Researcher: The target is the PadR N-terminal domain-containing transcription regulator from Bacteroidota: MKNLGNLEETVLLLVMIMDEPYGYAIADEYMAQTGQQISISAIHTVLMRLEKKGLIETKMDGATESRGGRRKKVCIATPSGKAIIQSLKENRMKLWSQVQGL

Our starting design is a 92-residue minibinder: SVPEMAAELRKELSKVVIKYLGKTKLASFILNEFIEFFQNLMEEIPLSKAEEPLVDFAENIVNEFIDEPSEDVDKLAEEMKEVTKRIVKKYA

A model of the two together, with the target as the first chain:
């Protein structure tokens, strides 16, 4: 199984964390959570890769009373995306349990 | 010819974003994000497959960054998509 790149993993996690993960919102949250700069274009490129891998899917979400505005293409983690994240979490927990001297 | 296509996209899309948004930081931002996405995409896929993702991004960047529901923003998105389709077909 090929592993996710660091950015792909982070973006997939953000999709699972956020209520309405769409491209710009994900970019904004990425910068808030990590302190690193990223473009909306880079986020959309990663989302395209995740969707091609079957790890997310998208749907058009219309304006709501609370949000208003224009329809957004909202991302949803698939069962495969959730499974890969869980596997990565388990592997990292195993390795972290072996780390000493921190 | 990716540089030539990028230059033509920038030229023609600039006219569209300026028409609806004026010479503003917002117009420049949307244009720059589109060109960056185009350049990233050409590293990933052949031009023959580029129309759909480019057209999709044109719509998404407008809808995601401009929240106001208006006919002018609808027209901005539509004209960006049409310019994109025309230029992709020219170079494909």
């Amino acid at each position: 199984m090929k592993n996710l790149g660091n950015l792909e993993e982070t973006v997939l996690l953000l999709v699972m964390i956020m209520d309405e993960p769409y491209g710009y919102a994900i970019a904004d949250e990425y910068m808030a959570q990590t302190g690193q700069q990223i473009s909306i274009s880079a986020i959309h490129t990663v989302l395209m890769r995740l969707e091609k891998k079957g790890l997310i899917e998208t749907k058009m979400d219309g304006a709501t009373e609370s949000r208003g505005g224009r329809r957004k293409k909202v991302c949803i983690a698939t069962p495969s995306g959730k499974a890969i994240i869980q596997s990565l979490k388990e592997n990292r927990m195993k390795l972290w349990s072996q780390v000493q001297g921190l | 010819s990716v540089p030539e296509m990028a230059a033509e996209l920038r030229k023609e899309l600039s006219k569209v974003v300026i028409k609806y948004l004026g010479k503003t930081k917002l117009a420049s931002f949307i244009l720059n994000e589109f060109i960056e996405f185009f350049q990233n995409l050409m590293e990933e896929i052949p031009l023959s497959k580029a129309e759909e993702p480019l057209v999709d991004f044109a719509e998404n960047i407008v809808n995601e960054f401009i929240d106001e529901p208006s006919e002018d923003v609808d027209k901005l998105a539509e004209e960006m998509k049409e310019v994109t389709k025309r230029i992709v077909k020219k170079y494909a």

Where do they meet?

Modeller: The binder's second and third helices face a helical stretch of the target from Ile40 to Arg49. The binder also reaches the target's Tyr24 and its loop around Arg70. All structures and binding effects here are computed, not measured. Each variant is compared with the baseline, the best design so far, and only improvements carry forward.

Researcher: Tell me whether mutating glutamate 33 to tyrosine and glutamate 68 to arginine gains or loses affinity.

Modeller: It loses predicted affinity. Binder Glu33, in helix 2, hydrogen-bonds to the side chain and backbone of target Ser41. Tyrosine rests against target Ser39 and Ile40, but keeps only the bond from its own backbone. Loop position 68 grazes target Arg70 either way.

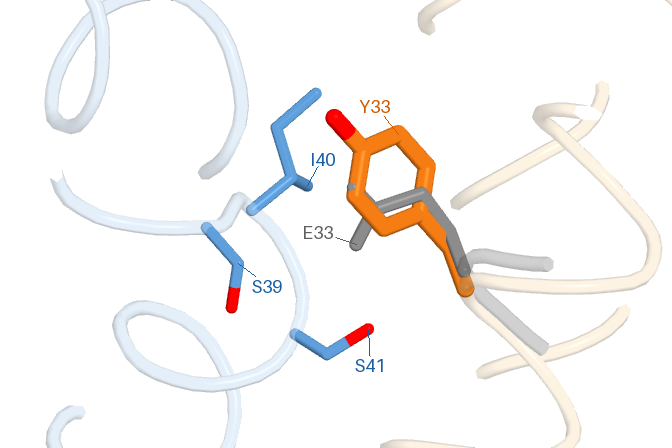
Glutamate 33 (gray) to tyrosine (orange), with target Ser39, Ile40 and Ser41 in blue. Throughout, dashed lines are the polar contacts of just the one model drawn; a bond that most other predictions lack is treated as absent in the text.

Researcher: What's the likely effect of glutamate 33 to isoleucine with glutamate 68 to leucine?

Modeller: Likely a large loss in binding, with no reliable placement on the target. Isoleucine's side chain cannot hydrogen-bond to target Ser41, though either mutation could contribute.

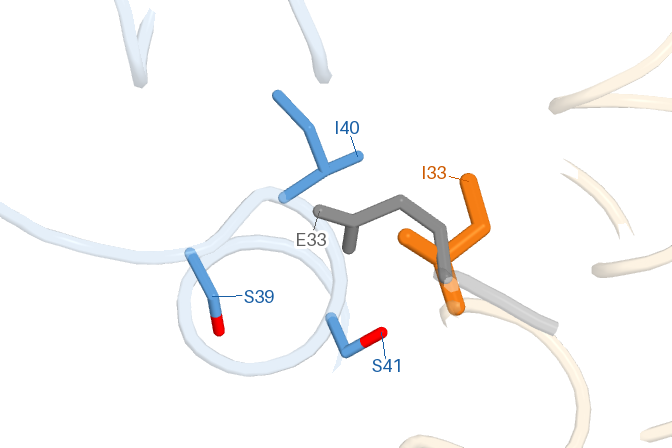
Glutamate 33 to isoleucine, with target Ser39, Ile40 and Ser41.

Researcher: If we mutate glutamate 64 to serine, do we lose affinity?

Modeller: Yes, predicted affinity falls sharply, and the binding mode becomes uncertain. Binder Glu64, in helix 3, hydrogen-bonds to target His44 and the backbone of target Gly23 and Tyr24. Serine is probably too short to bridge them.

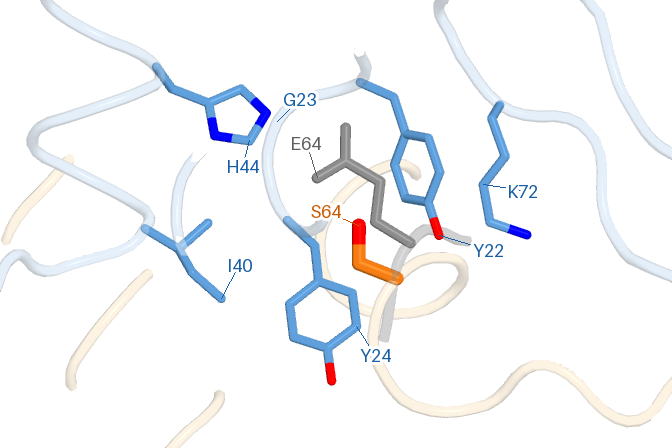
Glutamate 64 to serine, with target residues including Gly23, Tyr24 and His44.

Researcher: Suppose someone changes glutamate 33 to alanine and phenylalanine 57 to valine. Is that an upgrade?

Modeller: No, a large predicted downgrade, without a dependable pose. Alanine lacks glutamate's hydrogen-bonding group, and valine is smaller than the helix 3 ring that lies against target Ser41 and His44.

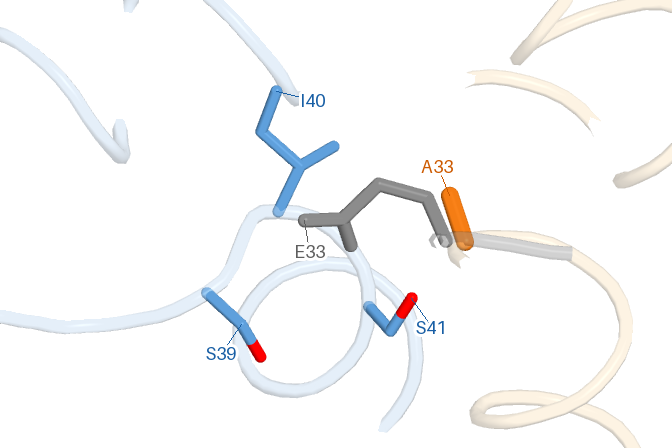
Glutamate 33 to alanine, with target Ser39, Ile40 and Ser41.

Researcher: Is glutamate 33 to leucine with asparagine 60 to histidine an upgrade or a downgrade?

Modeller: A large predicted downgrade, with no trustworthy pose. Leucine removes the carboxylate facing target Ser41, while histidine, in helix 3, might crowd target His44, which the asparagine touches. Their effects can't be separated.

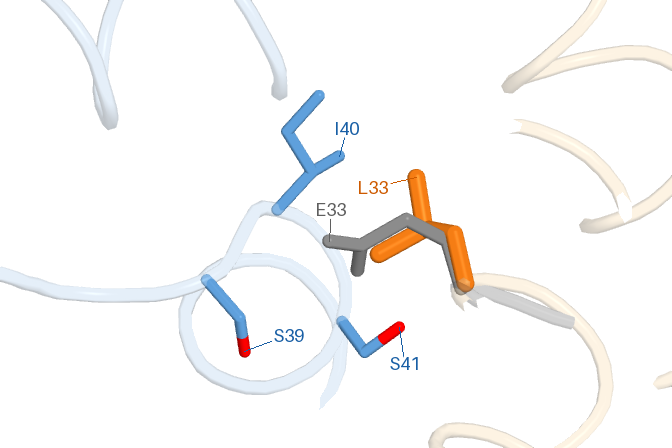
Glutamate 33 to leucine, overlaid on the baseline pose, with target Ser39, Ile40 and Ser41.

Researcher: What does glutamate 33 to alanine alone do to binding?

Modeller: It weakens predicted binding. Only alanine's backbone hydrogen-bonds to target Ser41, and binder Phe57 loses contact with that serine. The loss is milder than with Val57 added, suggesting that the binder's Phe57 matters too.

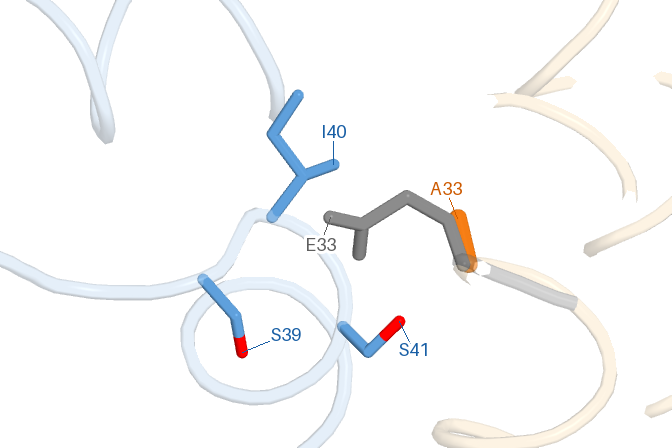
Glutamate 33 to alanine, beside target Ser39, Ile40 and Ser41.

Researcher: Does phenylalanine 57 to threonine with aspartate 74 to tryptophan gain or lose affinity?

Modeller: It loses much of its predicted affinity, and placement is uncertain. The mutations remove both the ring against target His44 and helix 4's salt bridge to target Arg70, so either could be responsible.

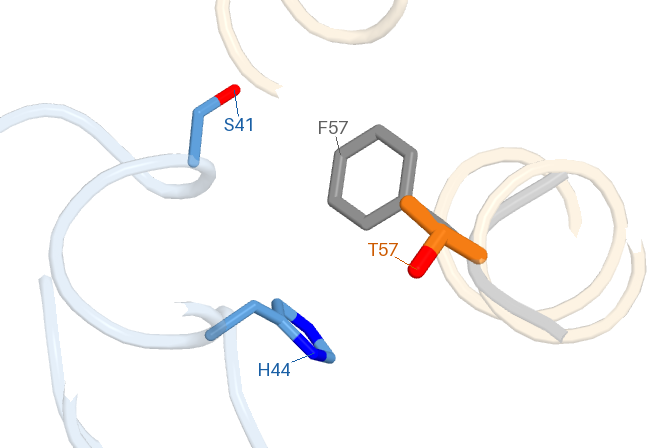
Phenylalanine 57 to threonine, overlaid on the baseline pose, with target Ser41 and His44.

Researcher: What's the likely effect of phenylalanine 57 to glutamine with asparagine 63 to tryptophan?

Modeller: Likely a large loss, with no convincing pose. Besides losing the Phe57 ring, the binder's helix 3 trades a small residue that hydrogen-bonds to target Arg70 for a bulky one that may not fit.

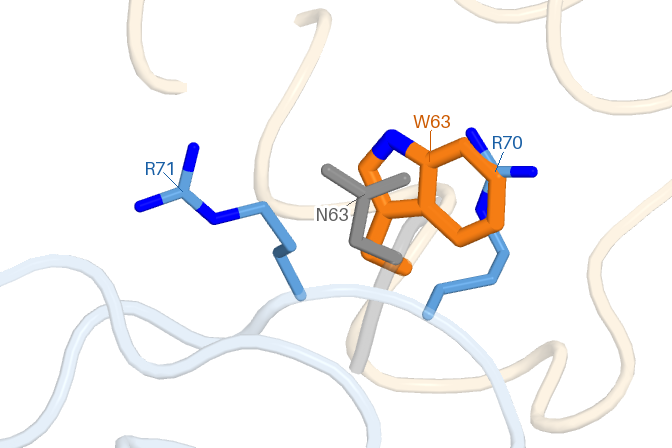
Asparagine 63 to tryptophan, overlaid on the baseline pose, with target Arg70 and Arg71.

Researcher: If we mutate asparagine 40 to leucine, do we lose affinity?

Modeller: No, we gain predicted affinity, and this becomes the baseline. The helix 2 asparagine only brushes target Ser41, Ala42 and Thr45. Leucine settles against the first two, and its nonpolar side chain plausibly covers these small residues better.

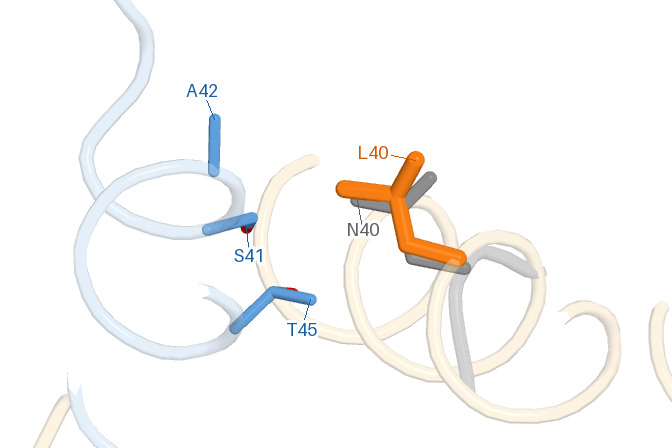
Asparagine 40 to leucine, with target Ser41, Ala42 and Thr45.

Researcher: Suppose we change glutamate 44 to valine and serine 70 to tryptophan. An upgrade?

Modeller: No, a predicted downgrade. Binder Glu44, in helix 2, forms a salt bridge with target Arg49, whereas valine merely skims target Met48. That lost bridge is a plausible cause. Binder loop position 70 hardly meets target Arg70 either way, although binder Glu68 gains a backbone hydrogen bond there.

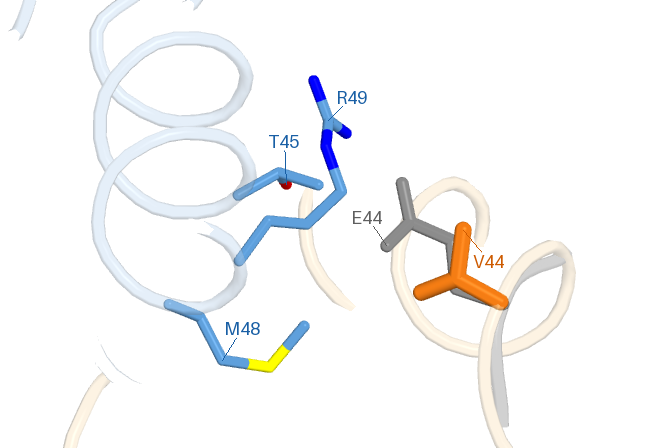
Glutamate 44 to valine, with target Thr45, Met48 and Arg49.

Researcher: Is threonine 24 to serine an upgrade or a downgrade?

Modeller: Neither; a predicted sideways move, so threonine stays. Neither residue makes lasting target contact from this binder loop.

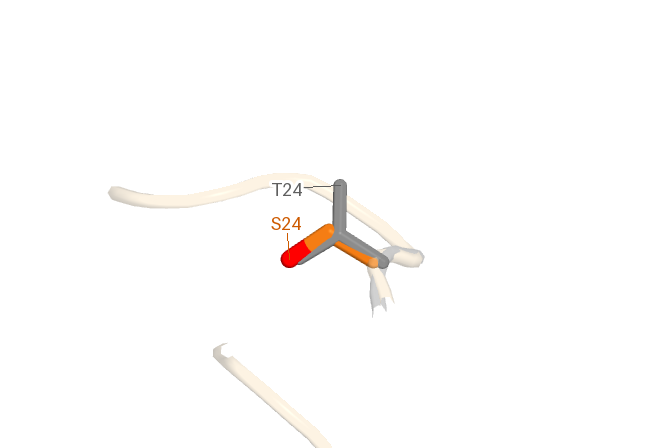
Threonine 24 to serine, with no target residue close enough to draw.

Researcher: What does phenylalanine 37 to glutamate with asparagine 63 to tryptophan do?

Modeller: It greatly weakens predicted binding and leaves the pose unresolved. A charge replaces the helix 2 ring against target His44, and the asparagine bonding to target Arg70 goes too. Either may hurt.

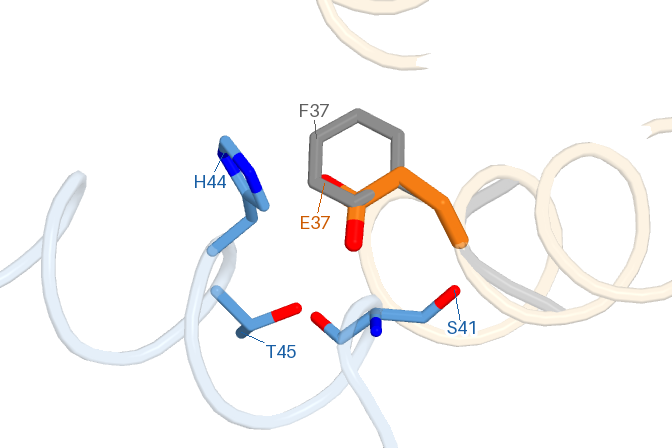
Phenylalanine 37 to glutamate, overlaid on the baseline pose, with target Ser41, His44 and Thr45.

Researcher: Tell me whether asparagine 60 to serine with valine 73 to isoleucine gains or loses affinity.

Modeller: It gains substantially in predicted affinity, and both mutations join the baseline. Serine eases off target His44, only grazing it and target Lys73. Isoleucine, in helix 4, lies against target Arg70 as valine does, and binder Glu68's backbone gains a hydrogen bond to that arginine. Less crowding or a snugger fit could explain it, but neither mutation is isolated.

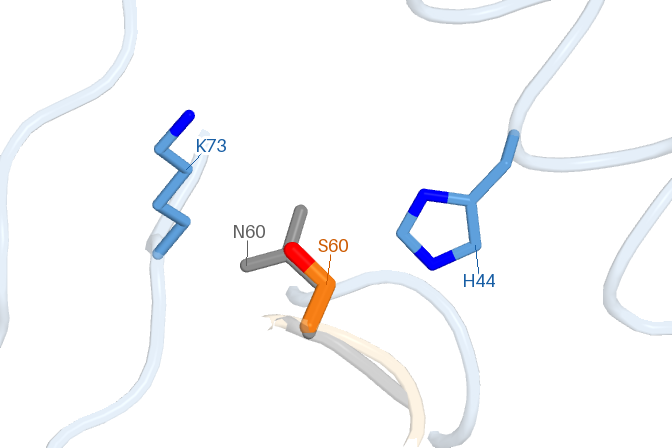
Asparagine 60 to serine, with target His44 and Lys73.

Researcher: What's the likely effect of phenylalanine 65 to methionine with proline 69 to lysine?

Modeller: Likely a gain, so both carry forward. Methionine, in helix 3, keeps contact with target Tyr24 but leaves target Ile40, which binder Ile61 now meets. The loop lysine lies against target Gly69 and Arg70, which proline scarcely reaches, and binder Phe37 adds contact with target Ser41. The benefit may be shared.

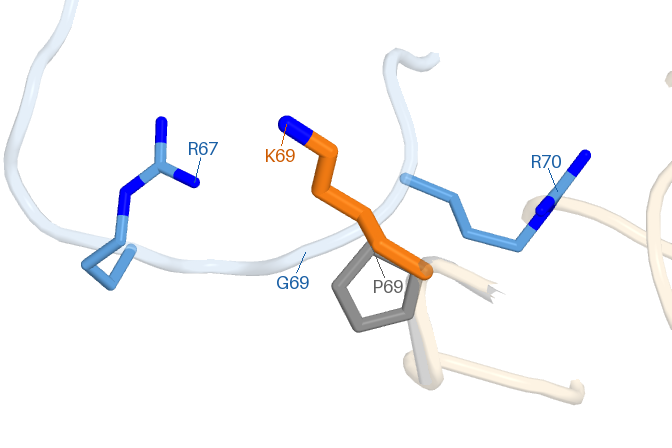
Proline 69 to lysine, with target Arg67, Gly69 and Arg70.

Researcher: If we mutate glutamate 33 to arginine, do we lose affinity?

Modeller: Yes, predicted affinity falls steeply. The hydrogen bonds to target Ser41 vanish. Arginine instead meets target Met48, which binder Pro53 no longer touches, suggesting a shifted pose.

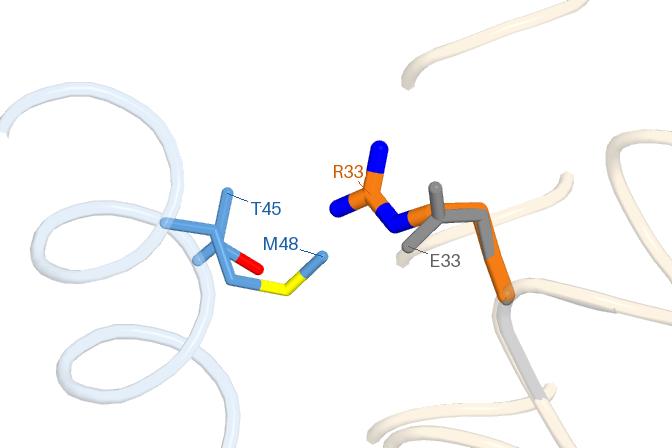
Glutamate 33 to arginine, with the old binder overlaid on the new pose, beside target Thr45 and Met48.

Researcher: Would phenylalanine 34 to threonine with serine 60 to threonine be an upgrade?

Modeller: No, more of a wash in the predictions, so the baseline stays. Position 34, in helix 2, gives up only a faint touch on target Ser41, and threonine at 60 grazes target His44 and Lys73 like serine. Binder Pro53 loses target Met48 without evident cost.

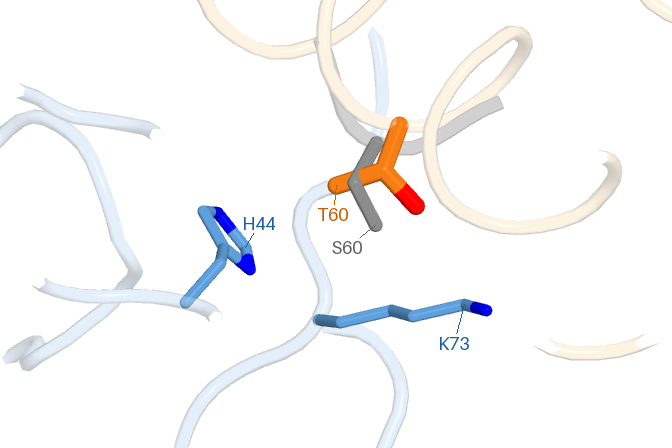
Serine 60 to threonine, with target His44 and Lys73.

Researcher: Is phenylalanine 37 to serine with isoleucine 61 to valine an upgrade or a downgrade?

Modeller: A predicted downgrade. Serine loses target His44 and barely reaches target Ser41, while valine, in helix 3, loses target Ile40. The smaller side chains probably leave gaps, despite binder Lys69 gaining contact with target Gly68.

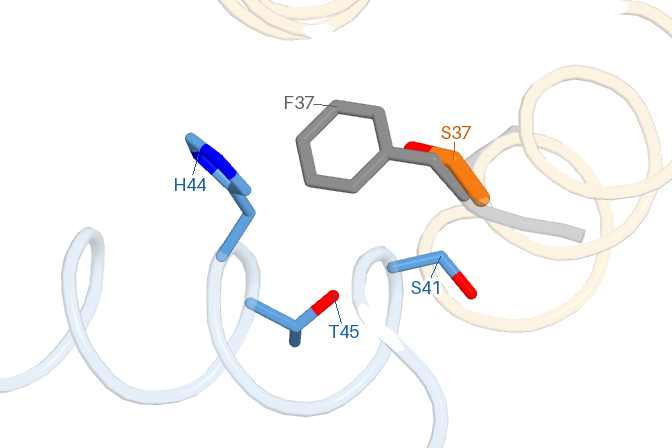
Phenylalanine 37 to serine, with target Ser41, His44 and Thr45.

Researcher: What does glutamate 33 to lysine with isoleucine 73 to valine do?

Modeller: It greatly weakens predicted binding. Lysine keeps only its backbone bond to target Ser41, and binder Glu64 loses its bond to target Gly23. Valine still touches target Arg70, so lysine is the likelier cause, though both may contribute.

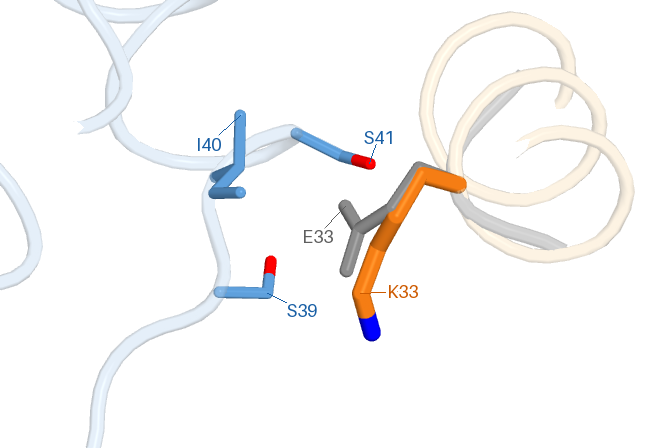
Glutamate 33 to lysine, with target Ser39, Ile40 and Ser41.

Researcher: Which design is best overall?

Modeller: The one combining asparagine 40 to leucine, asparagine 60 to serine, phenylalanine 65 to methionine, proline 69 to lysine and valine 73 to isoleucine. Its interface is confidently modelled, and its predicted binding is far better than at the start: SVPEMAAELRKELSKVVIKYLGKTKLASFILNEFIEFFQLLMEEIPLSKAEEPLVDFAESIVNEMIDEKSEDIDKLAEEMKEVTKRIVKKYA

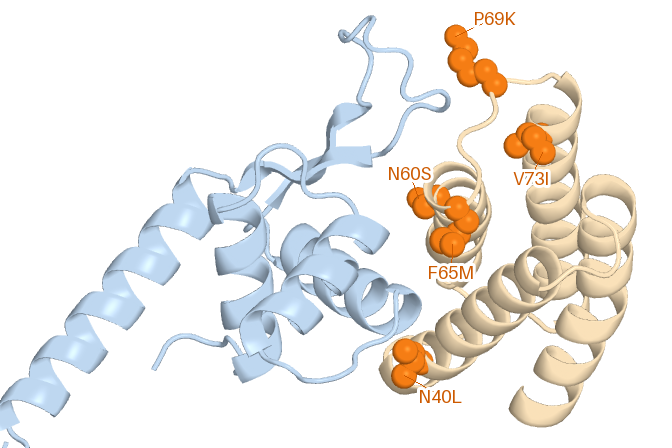
The final complex, with the target pale blue, the binder pale orange and changed side chains as orange spheres.

Researcher: What does this target want from a binder?

Modeller: The predictions favor glutamates at binder positions 33 and 64, the first bonding to target Ser41 and the second to the target's His44 and its Gly23 and Tyr24 backbone. Around them, they favor nonpolar bulk from binder Phe37, Leu40, Phe57 and Ile61, although only Leu40 is tested alone.

Paired mutations suggest keeping acids at binder positions 44 and 74, opposite target Arg49 and Arg70, along with binder Asn63. They also favor binder Ile73 with a small hydroxyl side chain at 60, and binder Met65 with Lys69. The predictions argue against replacing Glu33, shortening Glu64 or shrinking the binder's central aromatic rings.